# Substitutions in a nanobody designed against TsaE

The target was the tRNA threonylcarbamoyladenosine biosynthesis protein TsaE from Spirochaetota, possibly a single domain of it.

Target sequence: MAFVVKILDQVLLEGLEDAVKTILSITGVKTNLFLSGNPGAGKTTFVRALVKFLGSRDLALSPSFSLMNLYSFPEGTIYHLDLYRLDDIEEAFDLDIEEILYSHETKLIEWADKFPSLMKNGYQIVFEINQDFSRKITLLKV

Starting nanobody, numbered sequentially along the chain: QVQLVESGGGLVQPGRSLRLSCAASGYSSSILRMAWYRQAPGKQRELVASIFSNGSTFYADSVKGRFTISRDNGKNTVYLQMNSLKPEDTAVYYCNVDGNSYWGQGTQVTVSS

All structures were computer models, and the binding effects were predicted from them rather than measured.

## L32M + S50R

With L32M + S50R, computed binding fell sharply. In CDR1, Leu32 had rested against the target's helical Leu24, Ser25 and Phe53, while Ser50 in CDR2 hydrogen-bonded to target Glu75. The variant could not be placed reliably. Arginine complements glutamate in charge but may have been too long here, though methionine could also have been responsible.

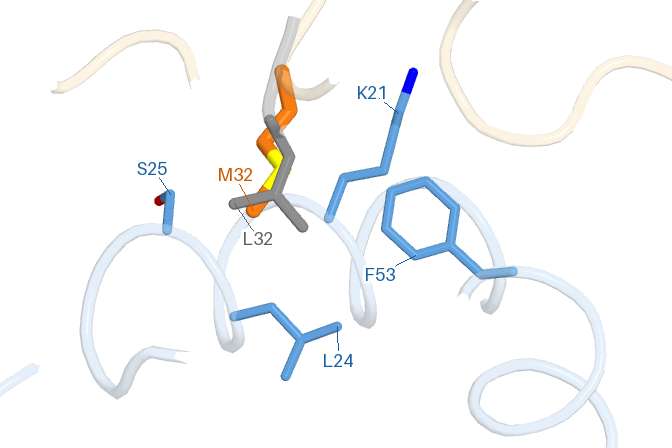
L32M beside target Lys21, Leu24, Ser25 and Phe53, with the old side chain gray, the new one orange and target residues blue. Only one of the repeated predictions is pictured each time, with dashes for its possible hydrogen bonds; the discussion ignores those that don't recur across predictions.

## R33H

R33H made the modelled interaction much weaker. Arg33 in CDR1 had formed a salt bridge with target Glu75 and a hydrogen bond to the backbone of target Leu54. Histidine, shorter and mostly neutral, probably could not replace these, and no dependable pose emerged.

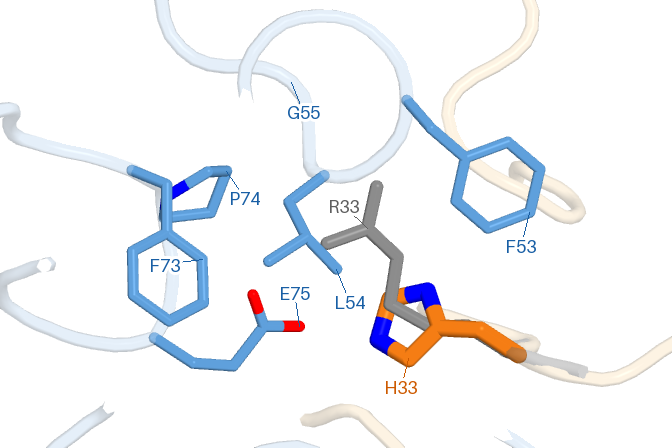
R33H overlaid on the earlier pose, near target Leu54 and Glu75.

## S50H

Computed binding dropped steeply with S50H, and the complex became uncertain. Serine had reached target Glu75 with a small hydroxyl group. An imidazole can also donate a hydrogen bond, but its bulk may have crowded the glutamate.

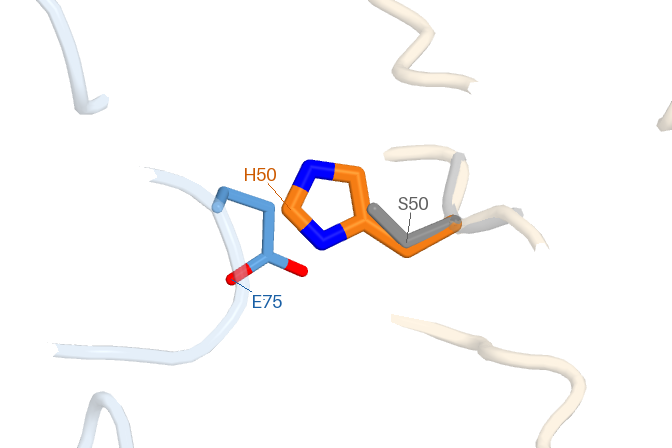
S50H overlaid on the earlier pose, with target Glu75.

## D98G

The D98G variant had a far weaker modelled interaction. Asp98 in CDR3 had paired with the charge of target Lys21 and touched target Phe53. Glycine removed that side chain and may have loosened the loop, leaving no trustworthy binding mode.

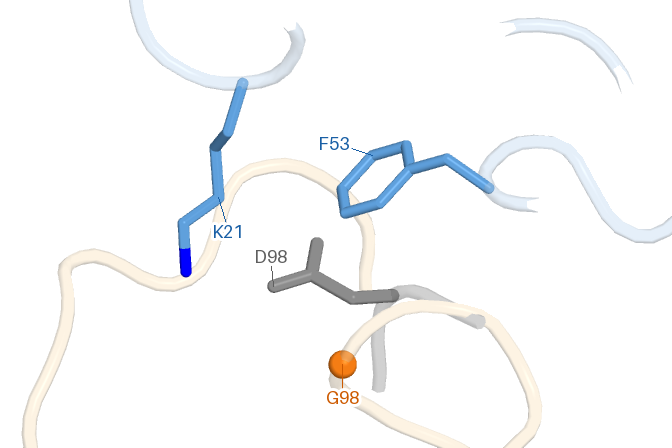
D98G overlaid on the earlier pose, near target Lys21 and Phe53.

## F52I

F52I also sent computed binding far down. The ring of Phe52 in CDR2 had lain against target Val29 and Glu75, whereas the variant found no convincing placement. Isoleucine is hydrophobic too, so the broad, flat shape probably mattered.

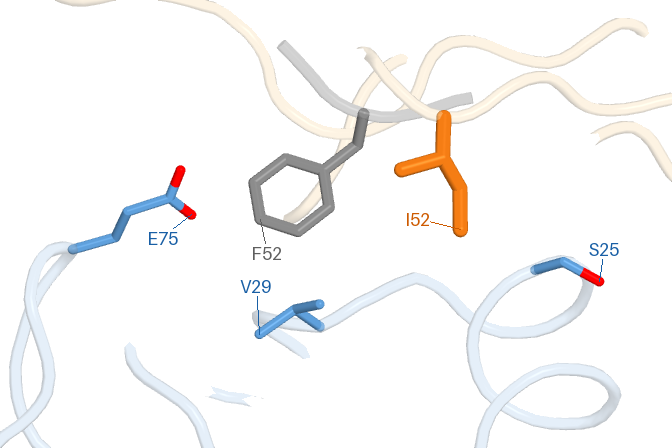
F52I with target Ser25, Val29 and Glu75.

## L32F + G99R

L32F + G99R strengthened the modelled interaction and became the incumbent. Phe32 kept leucine's contacts with target Leu24 and Phe53 and extended to Lys21 and Val29. In CDR3, Gly99 had only grazed target Phe53; arginine hydrogen-bonded to its backbone and lay along Phe53, Leu54 and Gly55. Meanwhile, the binder's Arg33 lost its hold on target Leu54 and its packing against Glu75, but kept the salt bridge. Both substitutions covered more surface, so neither could take sole credit.

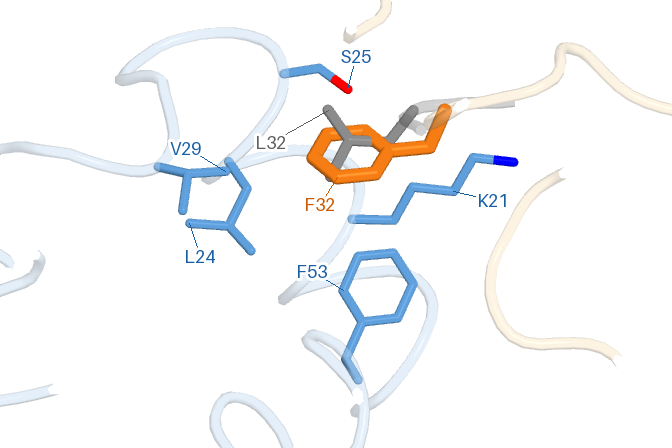
L32F among target Lys21, Leu24, Ser25, Val29 and Phe53.

## R99Y

Computed binding rose greatly with R99Y, which was carried forward. Tyrosine gave up arginine's contacts with target Phe53, kept Leu54 and Gly55, and reached the loop residues Pro74 and Glu75, hydrogen-bonding to the latter. A rigid ring tipped with a hydroxyl apparently suited this mixed nonpolar and acidic surface.

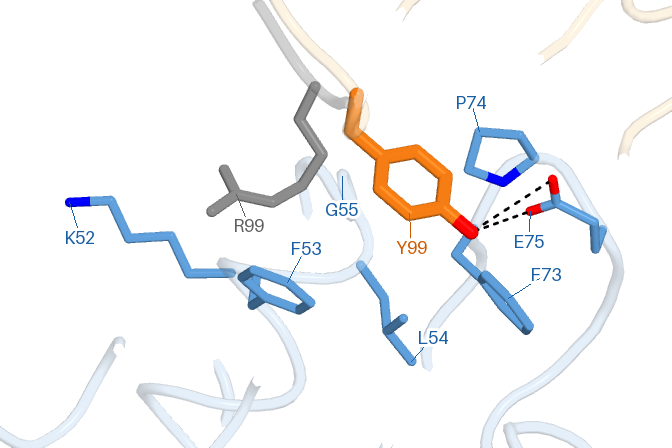
R99Y with target Phe53, Leu54, Gly55, Pro74 and Glu75.

## N54Y + F58K

The CDR2 pair N54Y + F58K left the modelled interaction much weaker than the incumbent's. Asn54 had skimmed target Ser25 and Gly28; tyrosine settled against Gly28 and hydrogen-bonded to the Val29 backbone. Lys58 still touched target Glu75, as Phe58 had, but brought a positive charge close to target Lys30. Repulsion or loss of the ring may have outweighed the new bond, though the substitutions were not separated.

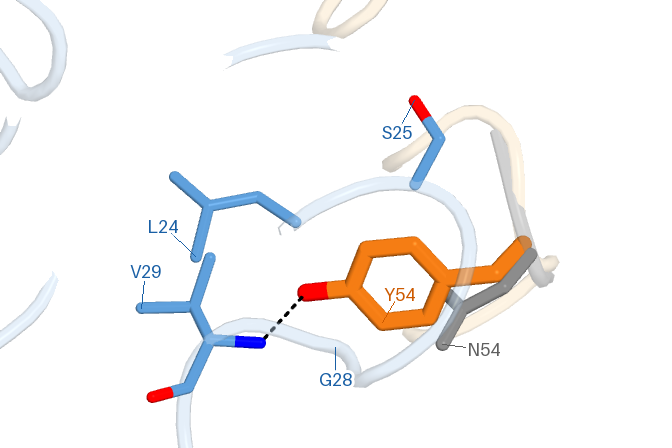
N54Y near target Leu24, Ser25, Gly28 and Val29.

## F32I + F58R

For F32I + F58R, computed binding went down a long way. Ile32 retained the ring's contacts with the target helices but fell short of Val29. Arg58 stayed against target Glu75 and added a hydrogen bond to the Pro74 backbone. Elsewhere, the binder's Asp98 regained contact with target Phe53, and framework Leu47 lost Glu75. Removing either aromatic ring could have been costly.

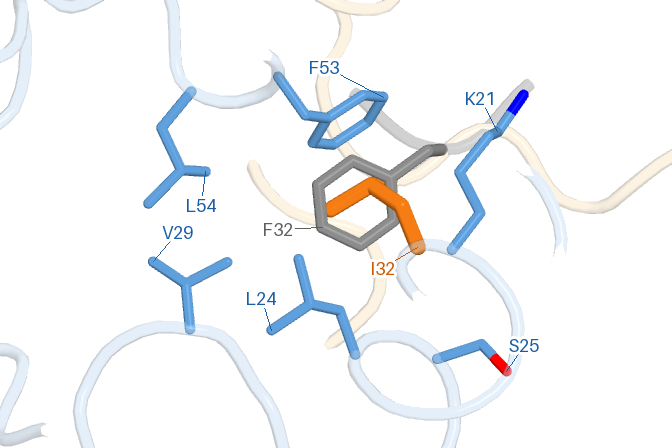
F32I with target Lys21, Leu24, Ser25, Val29 and Phe53.

## S53I + D98N

S53I + D98N greatly weakened the modelled interaction. In the incumbent, Ser53 in CDR2 only brushed target Ser25, and Asp98 was by then just within reach of target Lys21. These faint contacts did not explain why the variant lacked a reliable pose. Added bulk or lost negative charge may have contributed.

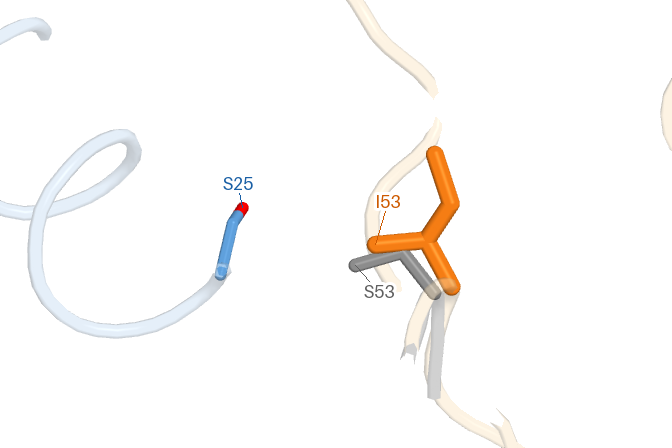
S53I overlaid on the earlier pose, beside target Ser25.

## D98N + Y99W

A large fall in computed binding followed D98N + Y99W, with no credible complex. Tryptophan is bigger than tyrosine and lacks its hydroxyl, which could have disrupted the fit and hydrogen bond to target Glu75. However, this variant again neutralized the binder's Asp98 near target Lys21, so tryptophan alone could not be blamed.

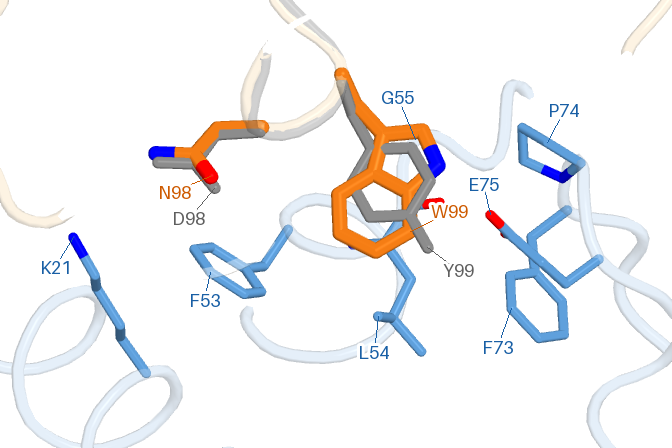
D98N + Y99W overlaid on the earlier pose, near target Lys21, Leu54, Pro74 and Glu75.

## S30N + R33N

The modelled interaction was far weaker with S30N + R33N, and the binder's position was unresolved. Ser30 in CDR1 had touched target Lys21 only lightly, whereas Arg33 supplied the salt bridge to target Glu75. Losing that charge pair seemed the likelier cause.

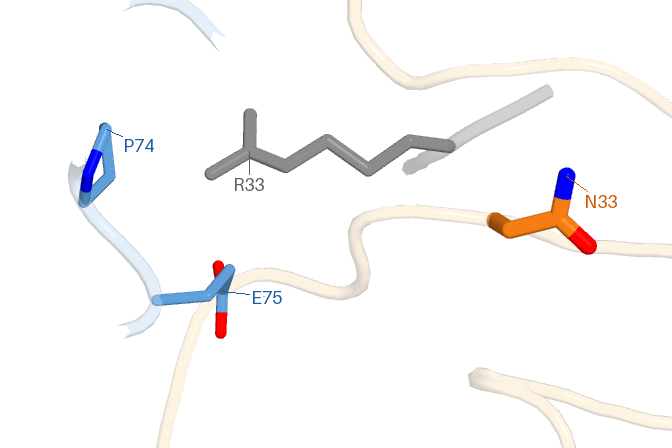
R33N with target Pro74 and Glu75.

## R33N + S53L

R33N + S53L lowered computed binding substantially. This time a pose was obtained, with Asn33 hydrogen-bonded to target Glu75, while Leu53 grazed target Ser25 just as serine had. A neutral hydrogen bond was probably a poor exchange for the salt bridge, although leucine's share was unknown.

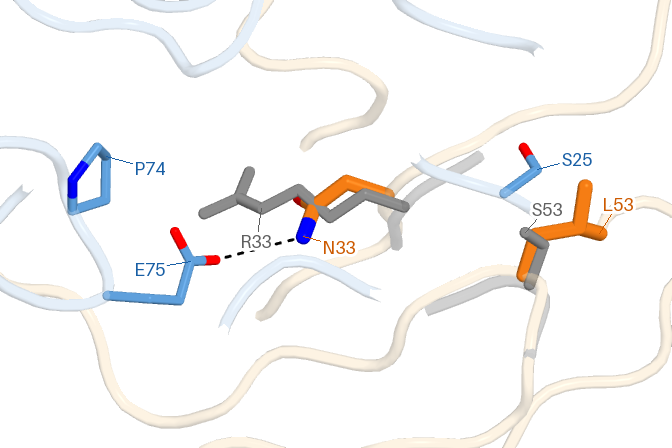
R33N + S53L with target Ser25, Pro74 and Glu75.

## F32Y + R33I

With F32Y + R33I, the modelled interaction became much weaker and no pose could be trusted. Isoleucine could not pair with target Glu75, and tyrosine added a hydroxyl to a ring seated among the target's Leu24, Val29 and Phe53. Either might have hurt, so tyrosine's own effect remained open.

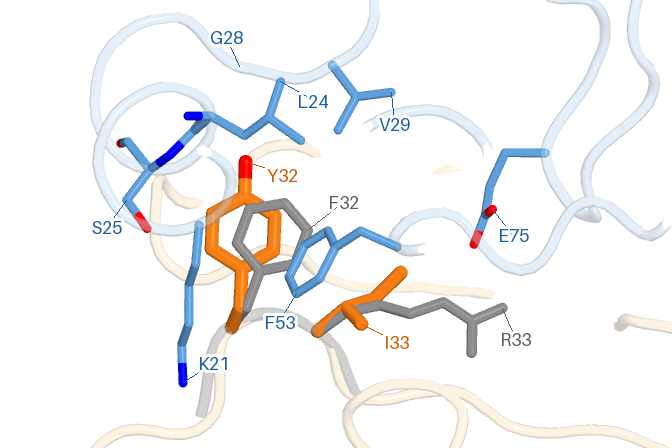
F32Y + R33I overlaid on the earlier pose, near target Leu24, Val29, Phe53 and Glu75.

## F32W

Computed binding went down with F32W. Tryptophan kept target Lys21, Leu24, Val29 and Phe53, and traded Ser25 for Leu54. Such similar contacts did not readily explain the decline; the larger ring may have fitted less comfortably.

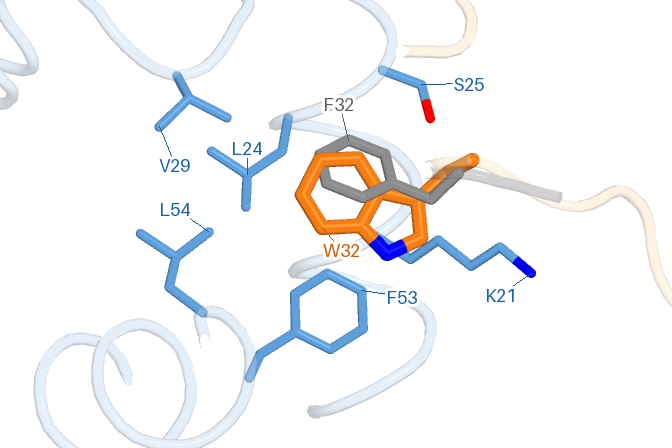
F32W among target Lys21, Leu24, Val29, Phe53 and Leu54.

## F32E

F32E weakened the modelled interaction severely. Glutamate still touched target Lys21, Leu24 and Ser25, but lost Val29 and Phe53 and made no salt bridge with the lysine. The binder's Asp98 and Tyr99 picked up target Phe53, while Ser50 stopped nestling against Glu75. A carboxylate was probably ill suited to this largely hydrophobic patch.

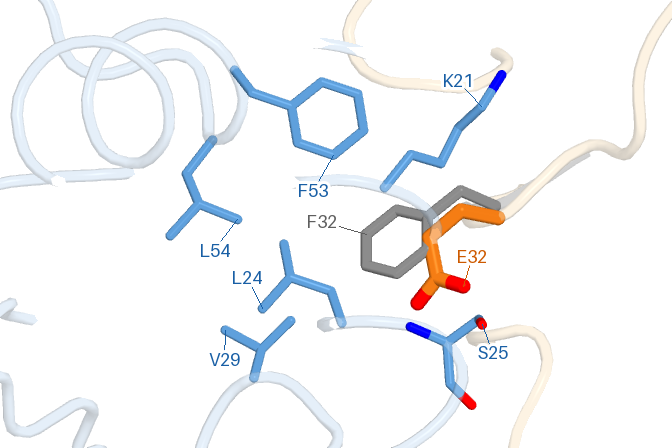
F32E with target Lys21, Leu24, Ser25, Val29 and Phe53.

## S50T + S56D

Computed binding went up with S50T + S56D, and this variant replaced the incumbent. Thr50 preserved serine's hydrogen bond and close contact with target Glu75. Also in CDR2, Ser56 had had no consistent partner, and aspartate just reached target Gly28. The contacts changed too little to explain the gain or assign it to either substitution.

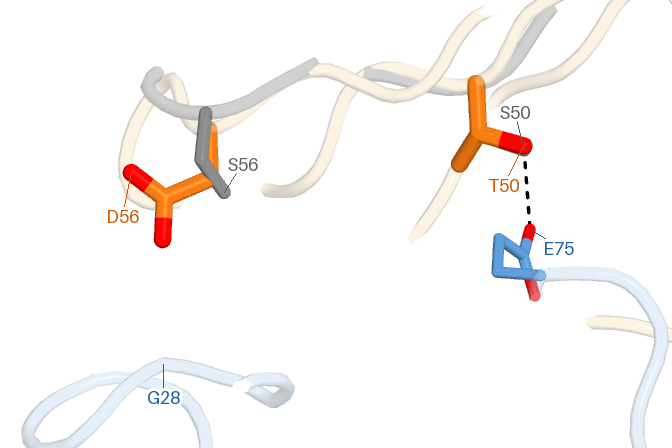
S50T + S56D with target Gly28 and Glu75.

## The design with L32F + S50T + S56D + G99Y

This last incumbent was the best overall, with a confidently modelled interface and far stronger predicted binding than the starting nanobody.

Final sequence: QVQLVESGGGLVQPGRSLRLSCAASGYSSSIFRMAWYRQAPGKQRELVATIFSNGDTFYADSVKGRFTISRDNGKNTVYLQMNSLKPEDTAVYYCNVDYNSYWGQGTQVTVSS

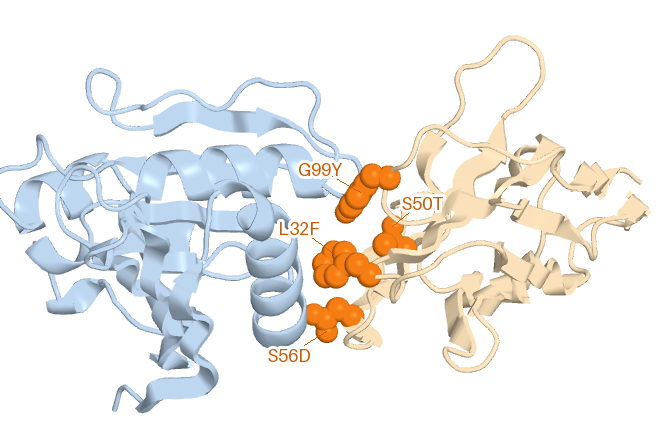
The final complex, with the target pale blue, the binder pale orange and side chains that differ from the start as orange spheres.

## What the predictions favor against TsaE

The predictions favored a binder that surrounded target Glu75. On the binder, that meant arginine at 33 for the salt bridge, a small hydroxyl side chain at 50, and tyrosine at 99, hydrogen-bonding to the glutamate while covering target Leu54, Gly55 and Pro74. The binder's Leu47, Phe52 and Phe58 completed the enclosure.

The target's hydrophobic patch of Leu24, Val29 and Phe53 was best served by phenylalanine at binder position 32. Near target Lys21, the binder's Ser30 contributed a backbone hydrogen bond, and Asp98 seemed worth keeping despite its faint later contact. Asp56 was favored only in company with Thr50.

The models argued against shorter, neutral replacements for the binder's Arg33, bulk at 50, isoleucine at 52, and tryptophan or an acid at 32. More tentatively, because they were tested only in pairs, they disfavored large hydrophobic residues at 53 and positive charge at 58, near target Lys30.